Mutating a minibinder against a bacterial nucleoside diphosphate kinase regulator

Target sequence: MLTHESIVLTENDYSRLKHLLADLSRQAEGSQTGLETLEEILDLAHVVRPEKVPANTVTMNSRVLFEDVRSGEKGTVTIAYPAEADVSTRRISILSPVGAALIGEAQGAEVELPVPHGQTRRIRIVDVLYQPEAEGDFEL

Starting binder, the first parent: DELFKEFFERLKKIFKEYLKKNPNLTKKQREQLYKYYSYFLFLLIMASDNKEGDEEEKEEALEKAIEEYKKLLKKFFAQQ

Predicted starting complex, target first:
């Protein structure tokens, strides 16, 4: 696990993710994908005030440019709460492996993404193109 | 962007159809299917983002991703 030893979350994101966990825990067993991932994110969280989060940290609703370390291919995604996810506009759920790997990491960090057959793919955060907190958007 | 949306809907439809056809999957099997789905979704994003401006090459990569996903699912359920 070359994953998060700690994850930086704003107080707002932490609170909303806790509510999401509670909601998922009440749902039927068939909707449990992402529950364990969300528990791990919250367990690893280092919570900061929104105005204190470094601008280069991936927060909820941040738009992230990342790069496949091996191929050099690049992609962009926005990390969204599940109800607001819309993959057609690259808004991916925090519960997805990509979203979970990126949340709370800083520009320059390398993270691992699981692939079929037990291998992993290493991606690197090239830039945080938009961070709500850095733009003063505290009321998303 | 329209091409990506088409292939995303195809990927999602395949995923949902396999879940419907197999209502008695274990928790581990459901997690594995979600991981497969998420990986191929990542491949669709990468194909779209790295082949912009070459619609033929983009479409070939998207079709390849869908075909590999179908093959993986068939293998997965053949082994169950």
């Amino acid at each position: 696990m070359l994953t998060h030893e700690s994850i930086v979350l704003t107080e707002n994101d932490y609170s909303r993710l806790k509510h999401l966990l509670a909601d998922l825990s009440r749902q039927a067993e068939g909707s449990q994908t992402g529950l364990e991932t969300l528990e791990e994110i919250l367990d690893l969280a280092h919570v900061v005030r929104p105005e204190k989060v470094p601008a280069n940290t991936v927060t909820m609703n941040s738009r992230v440019l990342f790069e496949d370390v091996r191929s050099g291919e690049k992609g962009t995604v926005t990390i969204a709460y599940p109800a607001e996810a819309d993959v057609s506009t690259r808004r991916i759920s925090i519960l997805s492996p990509v979203g979970a790997a990126l949340i709370g990491e800083a520009q320059g960090a390398e993270v691992e993404l699981p692939v079929p057959h037990g291998q992993t793919r290493r991606i690197r955060i090239v830039d945080v193109l938009y961070q709500p907190e850095a733009e003063g958007d505290f009321e998303l | 962007d329209e091409l990506f949306k088409e292939f995303f809907e195809r990927l999602k439809k395949i995923f949902k159809e396999y879940l419907k056809k197999n209502p008695n999957l274990t928790k581990k099997q459901r997690e594995q299917l979600y991981k497969y789905y998420s990986y191929f979704l990542f491949l669709l994003i990468m194909a779209s983002d790295n082949k912009e401006g070459d619609e033929e090459e983009k479409e070939e990569a998207l079709e390849k991703a869908i075909e590999e996903y179908k093959k993986l699912l068939k293998k997965f359920f053949a082994q169950q």

All structures and outcomes here are model predictions, untested by experiment.

Is G to A at position 53 predicted to enhance affinity, reduce it, or be neutral? To reduce it, so the parent stays. Neither residue makes lasting contact from this binder loop, but nearby binder S48 loses its hydrogen bond to target R90, and binder M46 and N50 loosen against target K74 and E73. The loop may need glycine's flexibility.

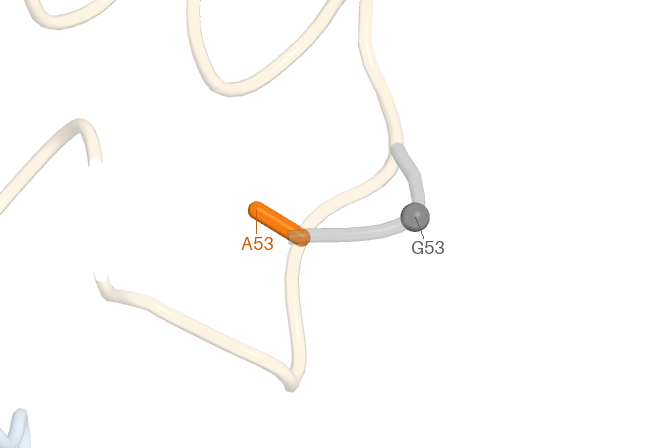
G to A at position 53, with the old binder overlaid on the new pose, old in gray and new in orange; target residues would be blue, but none is close enough to appear. Each close-up shows one of several predicted models, with close polar atoms joined by dashes; a bond that most other predictions lack is treated as absent in the text.

Any binding penalty from F to L at position 8 with E to I at position 31? None is predicted, and no bonus either; the parent stays. On the binder's first helix, leucine keeps the contact with target V87 and adds S88. On the second, isoleucine removes a like-charge pairing with target E36 but makes no contact of its own.

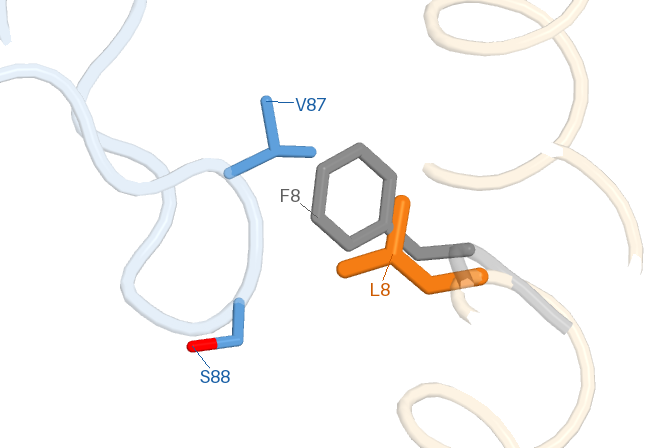
F to L at position 8, beside target V87 and S88.

Is it true that K to D at position 27 with Y to I at position 39 would leave binding unaffected? Yes, essentially, in the model, and the parent stays. Both lie on the second helix. Aspartate gives up a salt bridge to target E36, while isoleucine keeps target V115 but loses P116 and a hydrogen bond to R121. New contacts from binder K35 and F40 to target P97 and P116 may compensate.

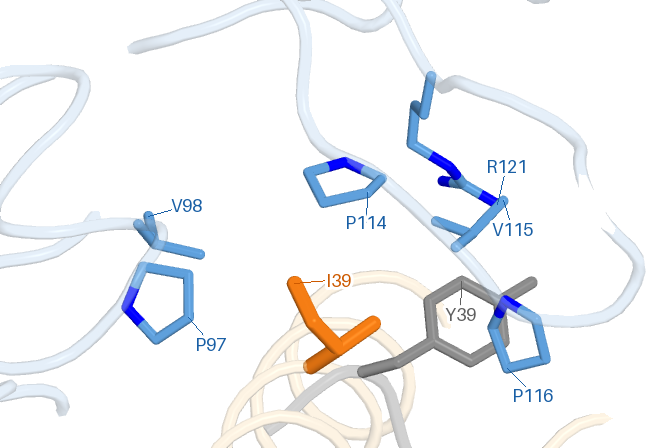
Y to I at position 39, with target P114, V115, P116 and R121.

Is Y to D at position 36 an upgrade? Yes, a predicted upgrade, and it becomes the parent. The tyrosine on the second helix lay against target P116, which aspartate only grazes, and binder Y39 loses its hydrogen bond to target R121. These losses do not explain the gain, though they suggest the ring is dispensable.

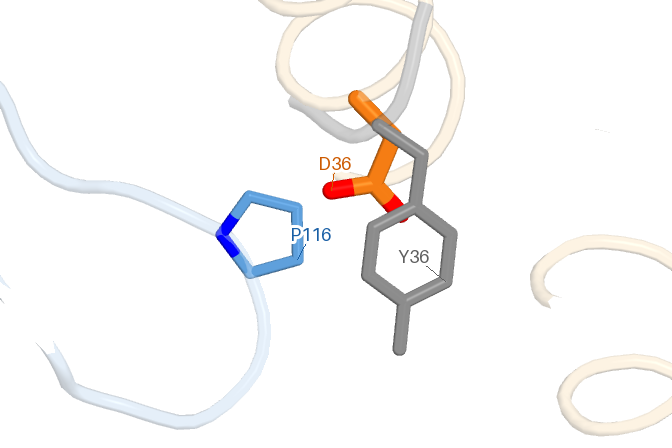
Y to D at position 36, near target P116.

Is F to Y at position 8 with K to R at position 51 harmful or helpful to the complex? Helpful, by prediction, and both are carried forward. Tyrosine rests on target V87 as phenylalanine did. In the binder loop, lysine only brushed target E73, whereas arginine forms a salt bridge with it. Arginine's broad charged tip suits a carboxylate, but neither mutation is tested alone.

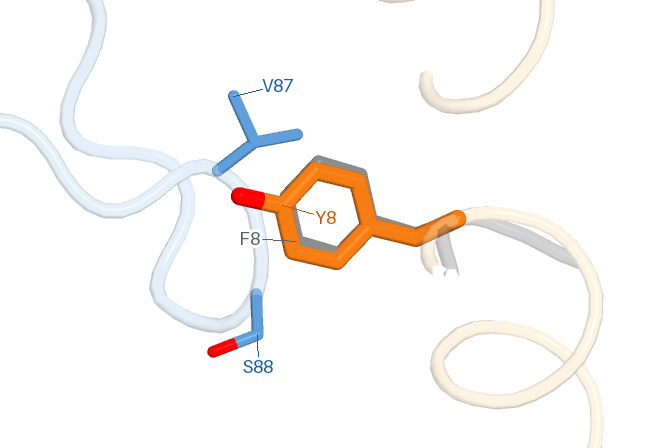
F to Y at position 8, beside target V87 and S88.

How would K to I at position 35 with F to L at position 42 be classed? As affinity-enhancing in the model, making this variant the parent. On the second helix, isoleucine trades lysine's contact with target P97 for P114 and V115, a nonpolar stretch suited to a branched hydrocarbon. Leucine keeps target F66 and V98 but lets go of L113 and R121. Binder D49 also gains a hydrogen bond to the backbone of target T76, so the smaller residue may let the helix sit better.

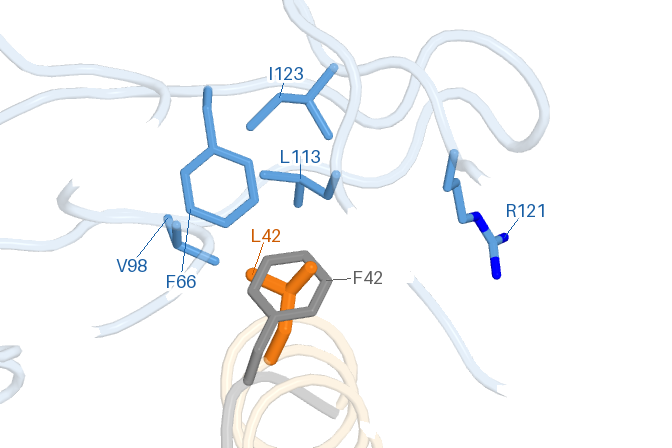
F to L at position 42, among target F66, V98, L113 and R121.

Does L to A at position 41 with M to Y at position 46 carry a binding penalty? No, the prediction is a bonus, and both enter the parent. Alanine nearly gives up leucine's contact with target V87. Further along the second helix, methionine met target F66 and E73, while tyrosine also covers D68, K74 and G75. A flat ring plausibly suits these strands, where glycine leaves room, though the pair shares the credit.

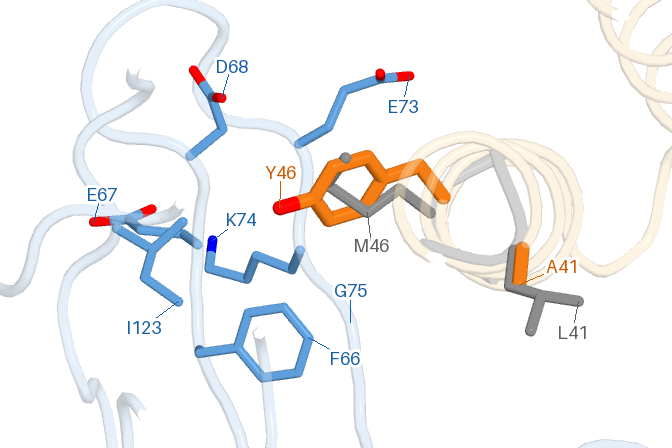
M to Y at position 46 and L to A at position 41, with target F66, D68, E73, K74 and G75.

Would Y to F at position 34 with S to M at position 38 leave binding unaffected? Yes, essentially unaffected, by prediction, so the parent stands. Phenylalanine keeps target T33 and S96 but loses P97. A helical turn away, methionine keeps serine's contact with P97 and adds S96. The same patch stays covered, apparently without need of the hydroxyls.

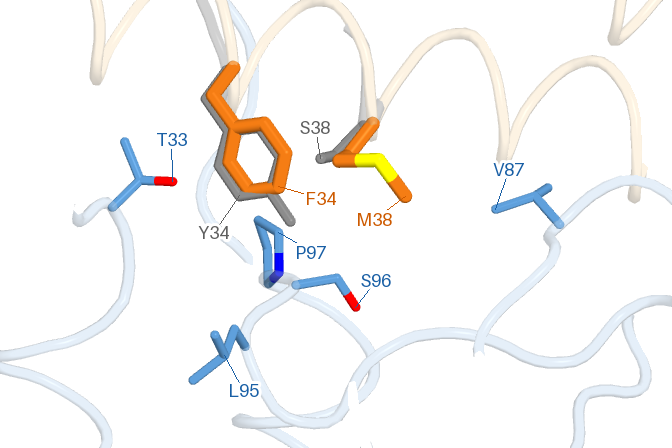
Y to F at position 34 and S to M at position 38, with target T33, S96 and P97.

Is Y to V at position 34 with Y to Q at position 46 an upgrade? No, a predicted downgrade, and it is dropped. Valine keeps target T33 but falls short of S96 and P97. Glutamine retains target F66 and hydrogen bonds to R121 and the E73 backbone, but no longer covers D68, K74 or G75. The new bonds seem a poor exchange for aromatic surface, although either mutation could be responsible.

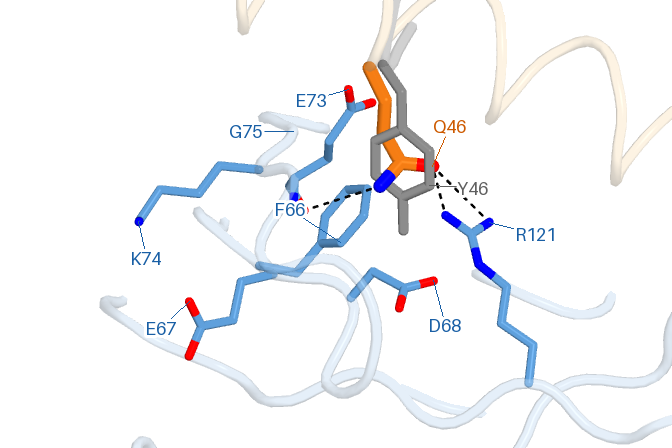
Y to Q at position 46, with target F66, D68, E73, G75 and R121.

Does Y to L at position 39 with L to F at position 42 harm or help the complex? The model finds it very harmful, and the parent stays. Leucine adds target P97 and P114 to V115 and P116, and phenylalanine reaches beyond target F66 to V98 and L113. Meanwhile binder K5 and Y34 lose target S88 and S96. Extra bulk at position 42 may unsettle the helix, but the contacts do not explain so large a drop.

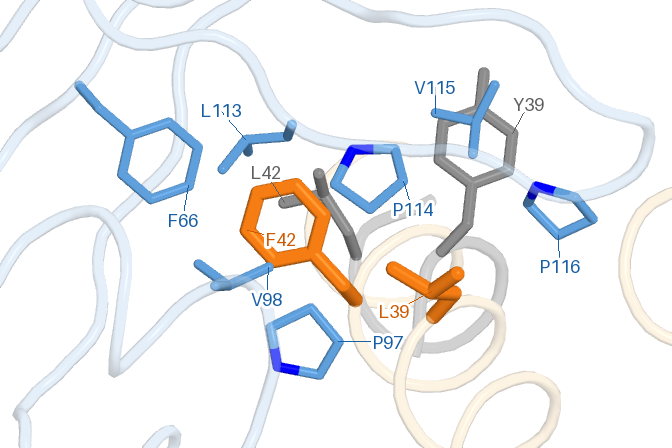
Y to L at position 39 and L to F at position 42, with target F66, V98, L113, V115 and P116.

Is D to S at position 1 with L to F at position 42 affinity-enhancing, affinity-reducing or neutral? Affinity-reducing, as computed, and it is not kept. The binder's first residue has no lasting target contact either way, which points toward position 42. Phenylalanine adds target I92 and V98, and binder E31 gains hydrogen bonds to target S31 and T33, yet binder Y34 and Y46 lose target T33 and G75. The larger ring again seems to disturb its neighbours' fit.

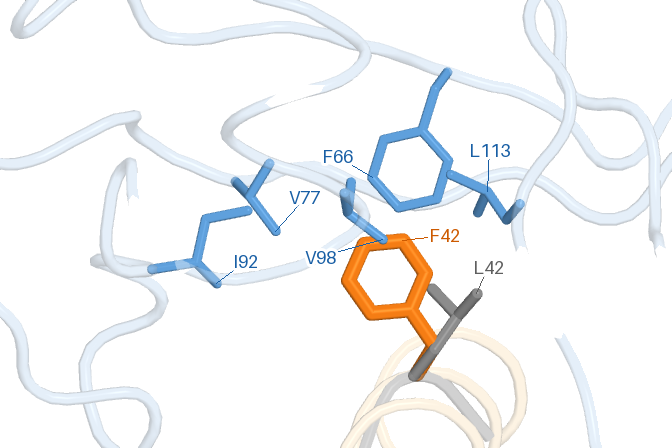
L to F at position 42, among target F66, I92 and V98.

Any binding penalty from Y to S at position 39 with R to L at position 51? Yes, a penalty is predicted, so the parent remains. Serine keeps target P116 but loses V115, and leucine cannot replace arginine's salt bridge to target E73. Binder Y46 also slips off target D68. Lost nonpolar cover and lost charge pairing could each contribute.

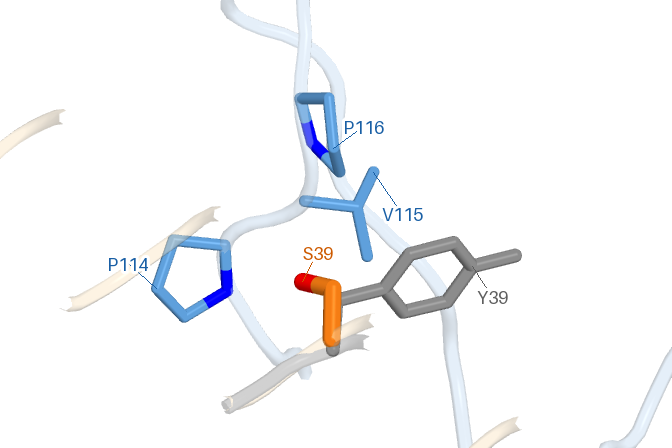
Y to S at position 39, beside target P114, V115 and P116.

Is it true that K to H at position 27 would leave binding unaffected? Yes, the model expects essentially no change, and the parent is kept. In this parent, the lysine early in the second helix no longer holds the target. Histidine touches target S31 and hydrogen bonds to its backbone, but a bond at this edge may do little more than replace one to water.

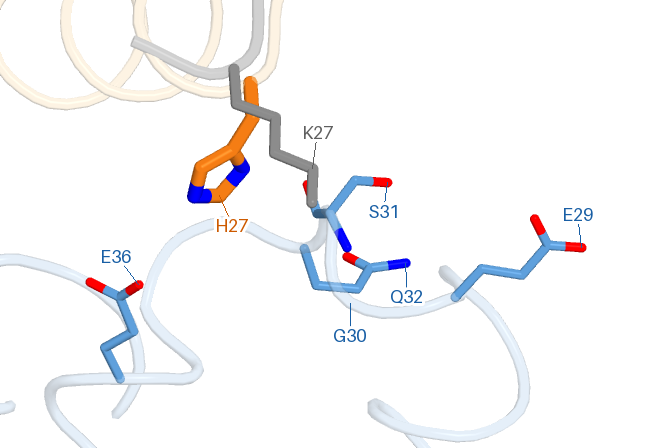
K to H at position 27, near target G30, S31, Q32 and E36.

Is E to H at position 9 with K to M at position 27 an upgrade? No, more of a sidegrade in the prediction, and it is set aside. Histidine on the first helix only skims target S88, as glutamate did. Methionine gains contact with target S31, a small polar residue that offers it little to bury.

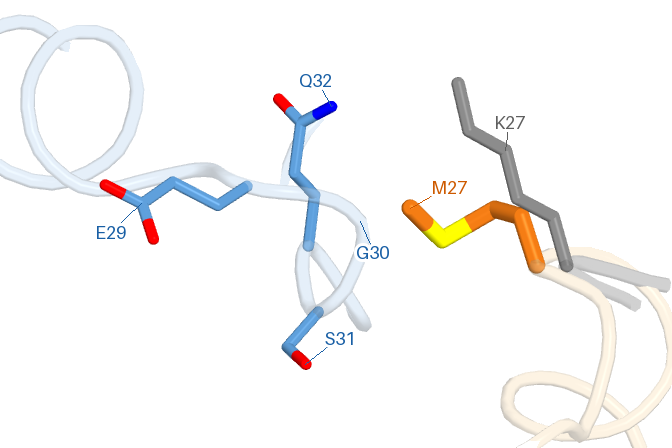
K to M at position 27, near target E29, G30, S31 and Q32.

Is Y to W at position 8 with I to A at position 35 harmful or helpful? Harmful, according to the model, and the parent stays. Tryptophan meets target V87 and S88 just as tyrosine does. Alanine abandons target P114 and V115 and merely brushes P97. That lost nonpolar contact is the more visible cause, though a cost from the larger ring cannot be excluded.

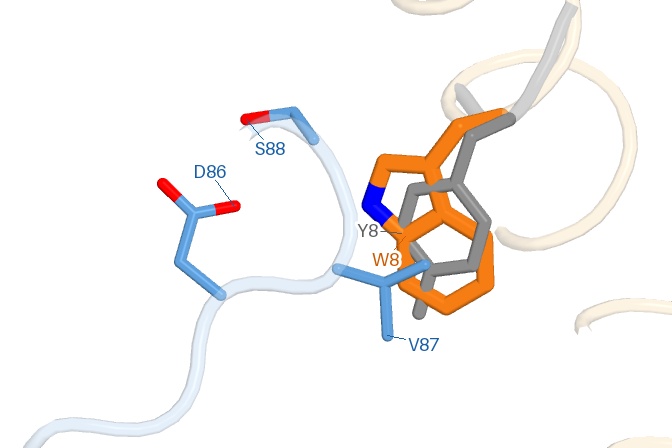
Y to W at position 8, beside target D86, V87 and S88.

Which way does F to M at position 4 with I to F at position 45 move affinity? Sharply down, by prediction, so it is discarded. On the first helix, methionine loses the ring's hold on target V87, S88 and R90. On the second, phenylalanine spreads from target R90 to V77, V87 and I92, while binder Y46 and D49 lose target D68 and G75. The variant may both remove an anchor and crowd the neighbouring helix.

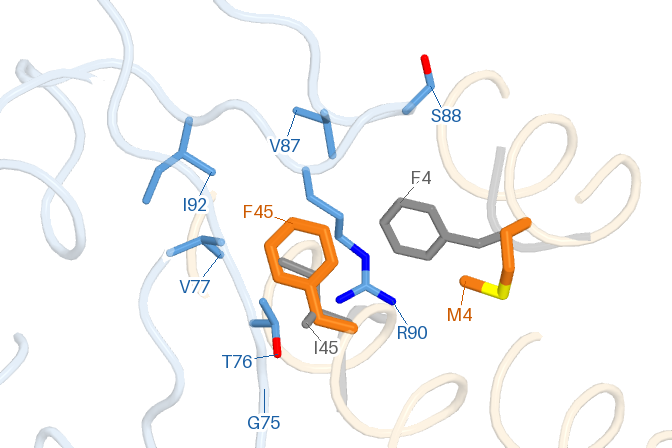
I to F at position 45 and F to M at position 4, with target V77, V87, S88, R90 and I92.

Any binding penalty from E to K at position 9? None is expected, nor any bonus, and the parent stays. Glutamate only grazed target S88, and lysine makes no lasting contact. With no charged partner on the target, reversing this charge seems to matter little.

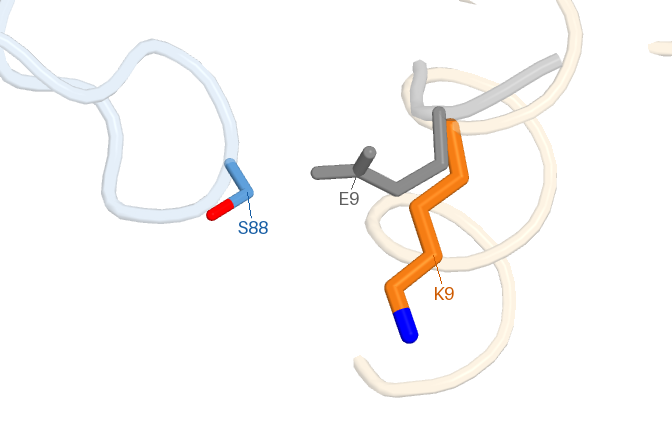
E to K at position 9, near target S88.

Would L to Q at position 72 leave binding unaffected? Yes, essentially, as modelled, so leucine stays. On the binder's third helix, nonpolar contact with target P116 gives way to a hydrogen bond with target H117, apparently an even trade.

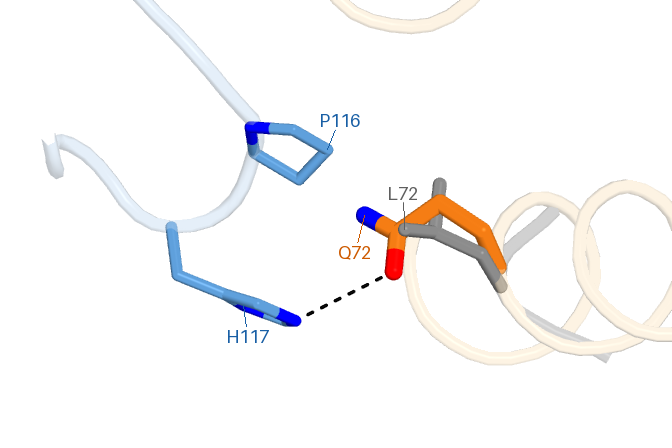
L to Q at position 72, beside target P116 and H117.

Is Q to M at position 32 with S to F at position 38 an upgrade? No, a predicted sidegrade, and the parent stays. Methionine drops glutamine's faint contact with target V115, P116 and H117. Phenylalanine adds target S96 to P97, but binder Y34 loses S96, so the ring may simply take over ground already covered.

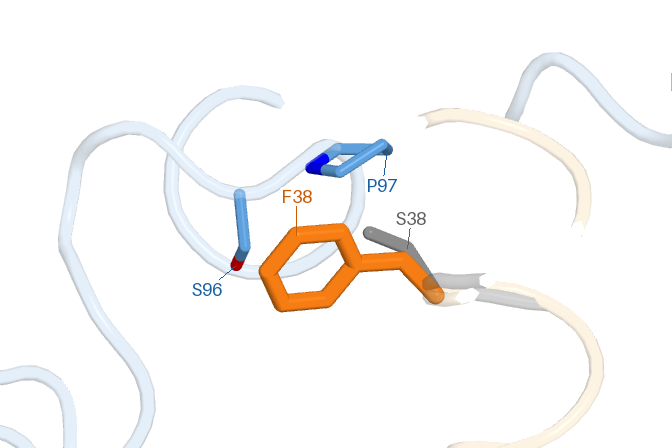
S to F at position 38, beside target S96 and P97.

Which design is best overall? The last parent, which has a confidently modelled interface and is predicted to bind far better than the start. It carries F to Y at position 8, K to I at position 35, Y to D at position 36, L to A at position 41, F to L at position 42, M to Y at position 46 and K to R at position 51.

Final binder: DELFKEFYERLKKIFKEYLKKNPNLTKKQREQLYIDYSYFALLLIYASDNREGDEEEKEEALEKAIEEYKKLLKKFFAQQ

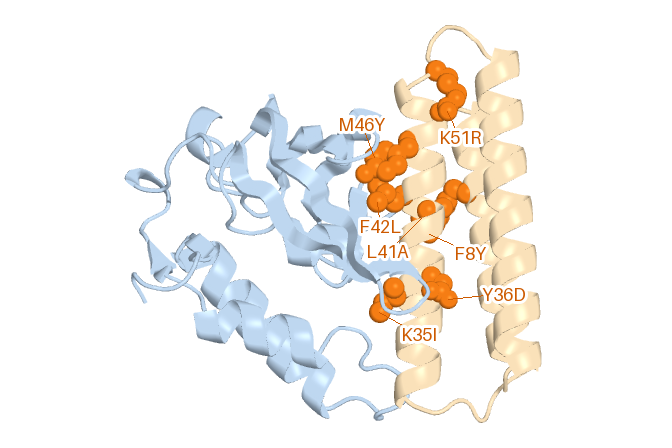
The whole final complex, with the target pale blue, the binder pale orange and side chains changed from the start as orange spheres.

What does this target want from a binder? The predictions favor a second helix with nonpolar side chains of the right size: isoleucine at 35 against target P114 and V115, a sizeable residue at 39 against V115, leucine at 42 against F66 and isoleucine at 45 against R90. They favor aromatic rings at 34 by target T33 and S96, at 46 across the F66 and G75 strands, and at 4 on the V87 loop, with tyrosine beside it at 8. Toward the helix's end they favor polar partners, with binder S48 and D49 meeting target R90, binder N50 the target K74 backbone, and binder R51 target E73. Aspartate is preferred to tyrosine at 36, while positions 9, 27, 38 and 72 tolerate the changes tried.

The predictions argue against alanine for glycine at 53 and, on evidence from paired mutations, against phenylalanine at 42 or 45, small residues at 34, 35 or 39, and loss of the ring at 4 or 46 or the charge at 51. Touching more of the target does not by itself improve predicted binding.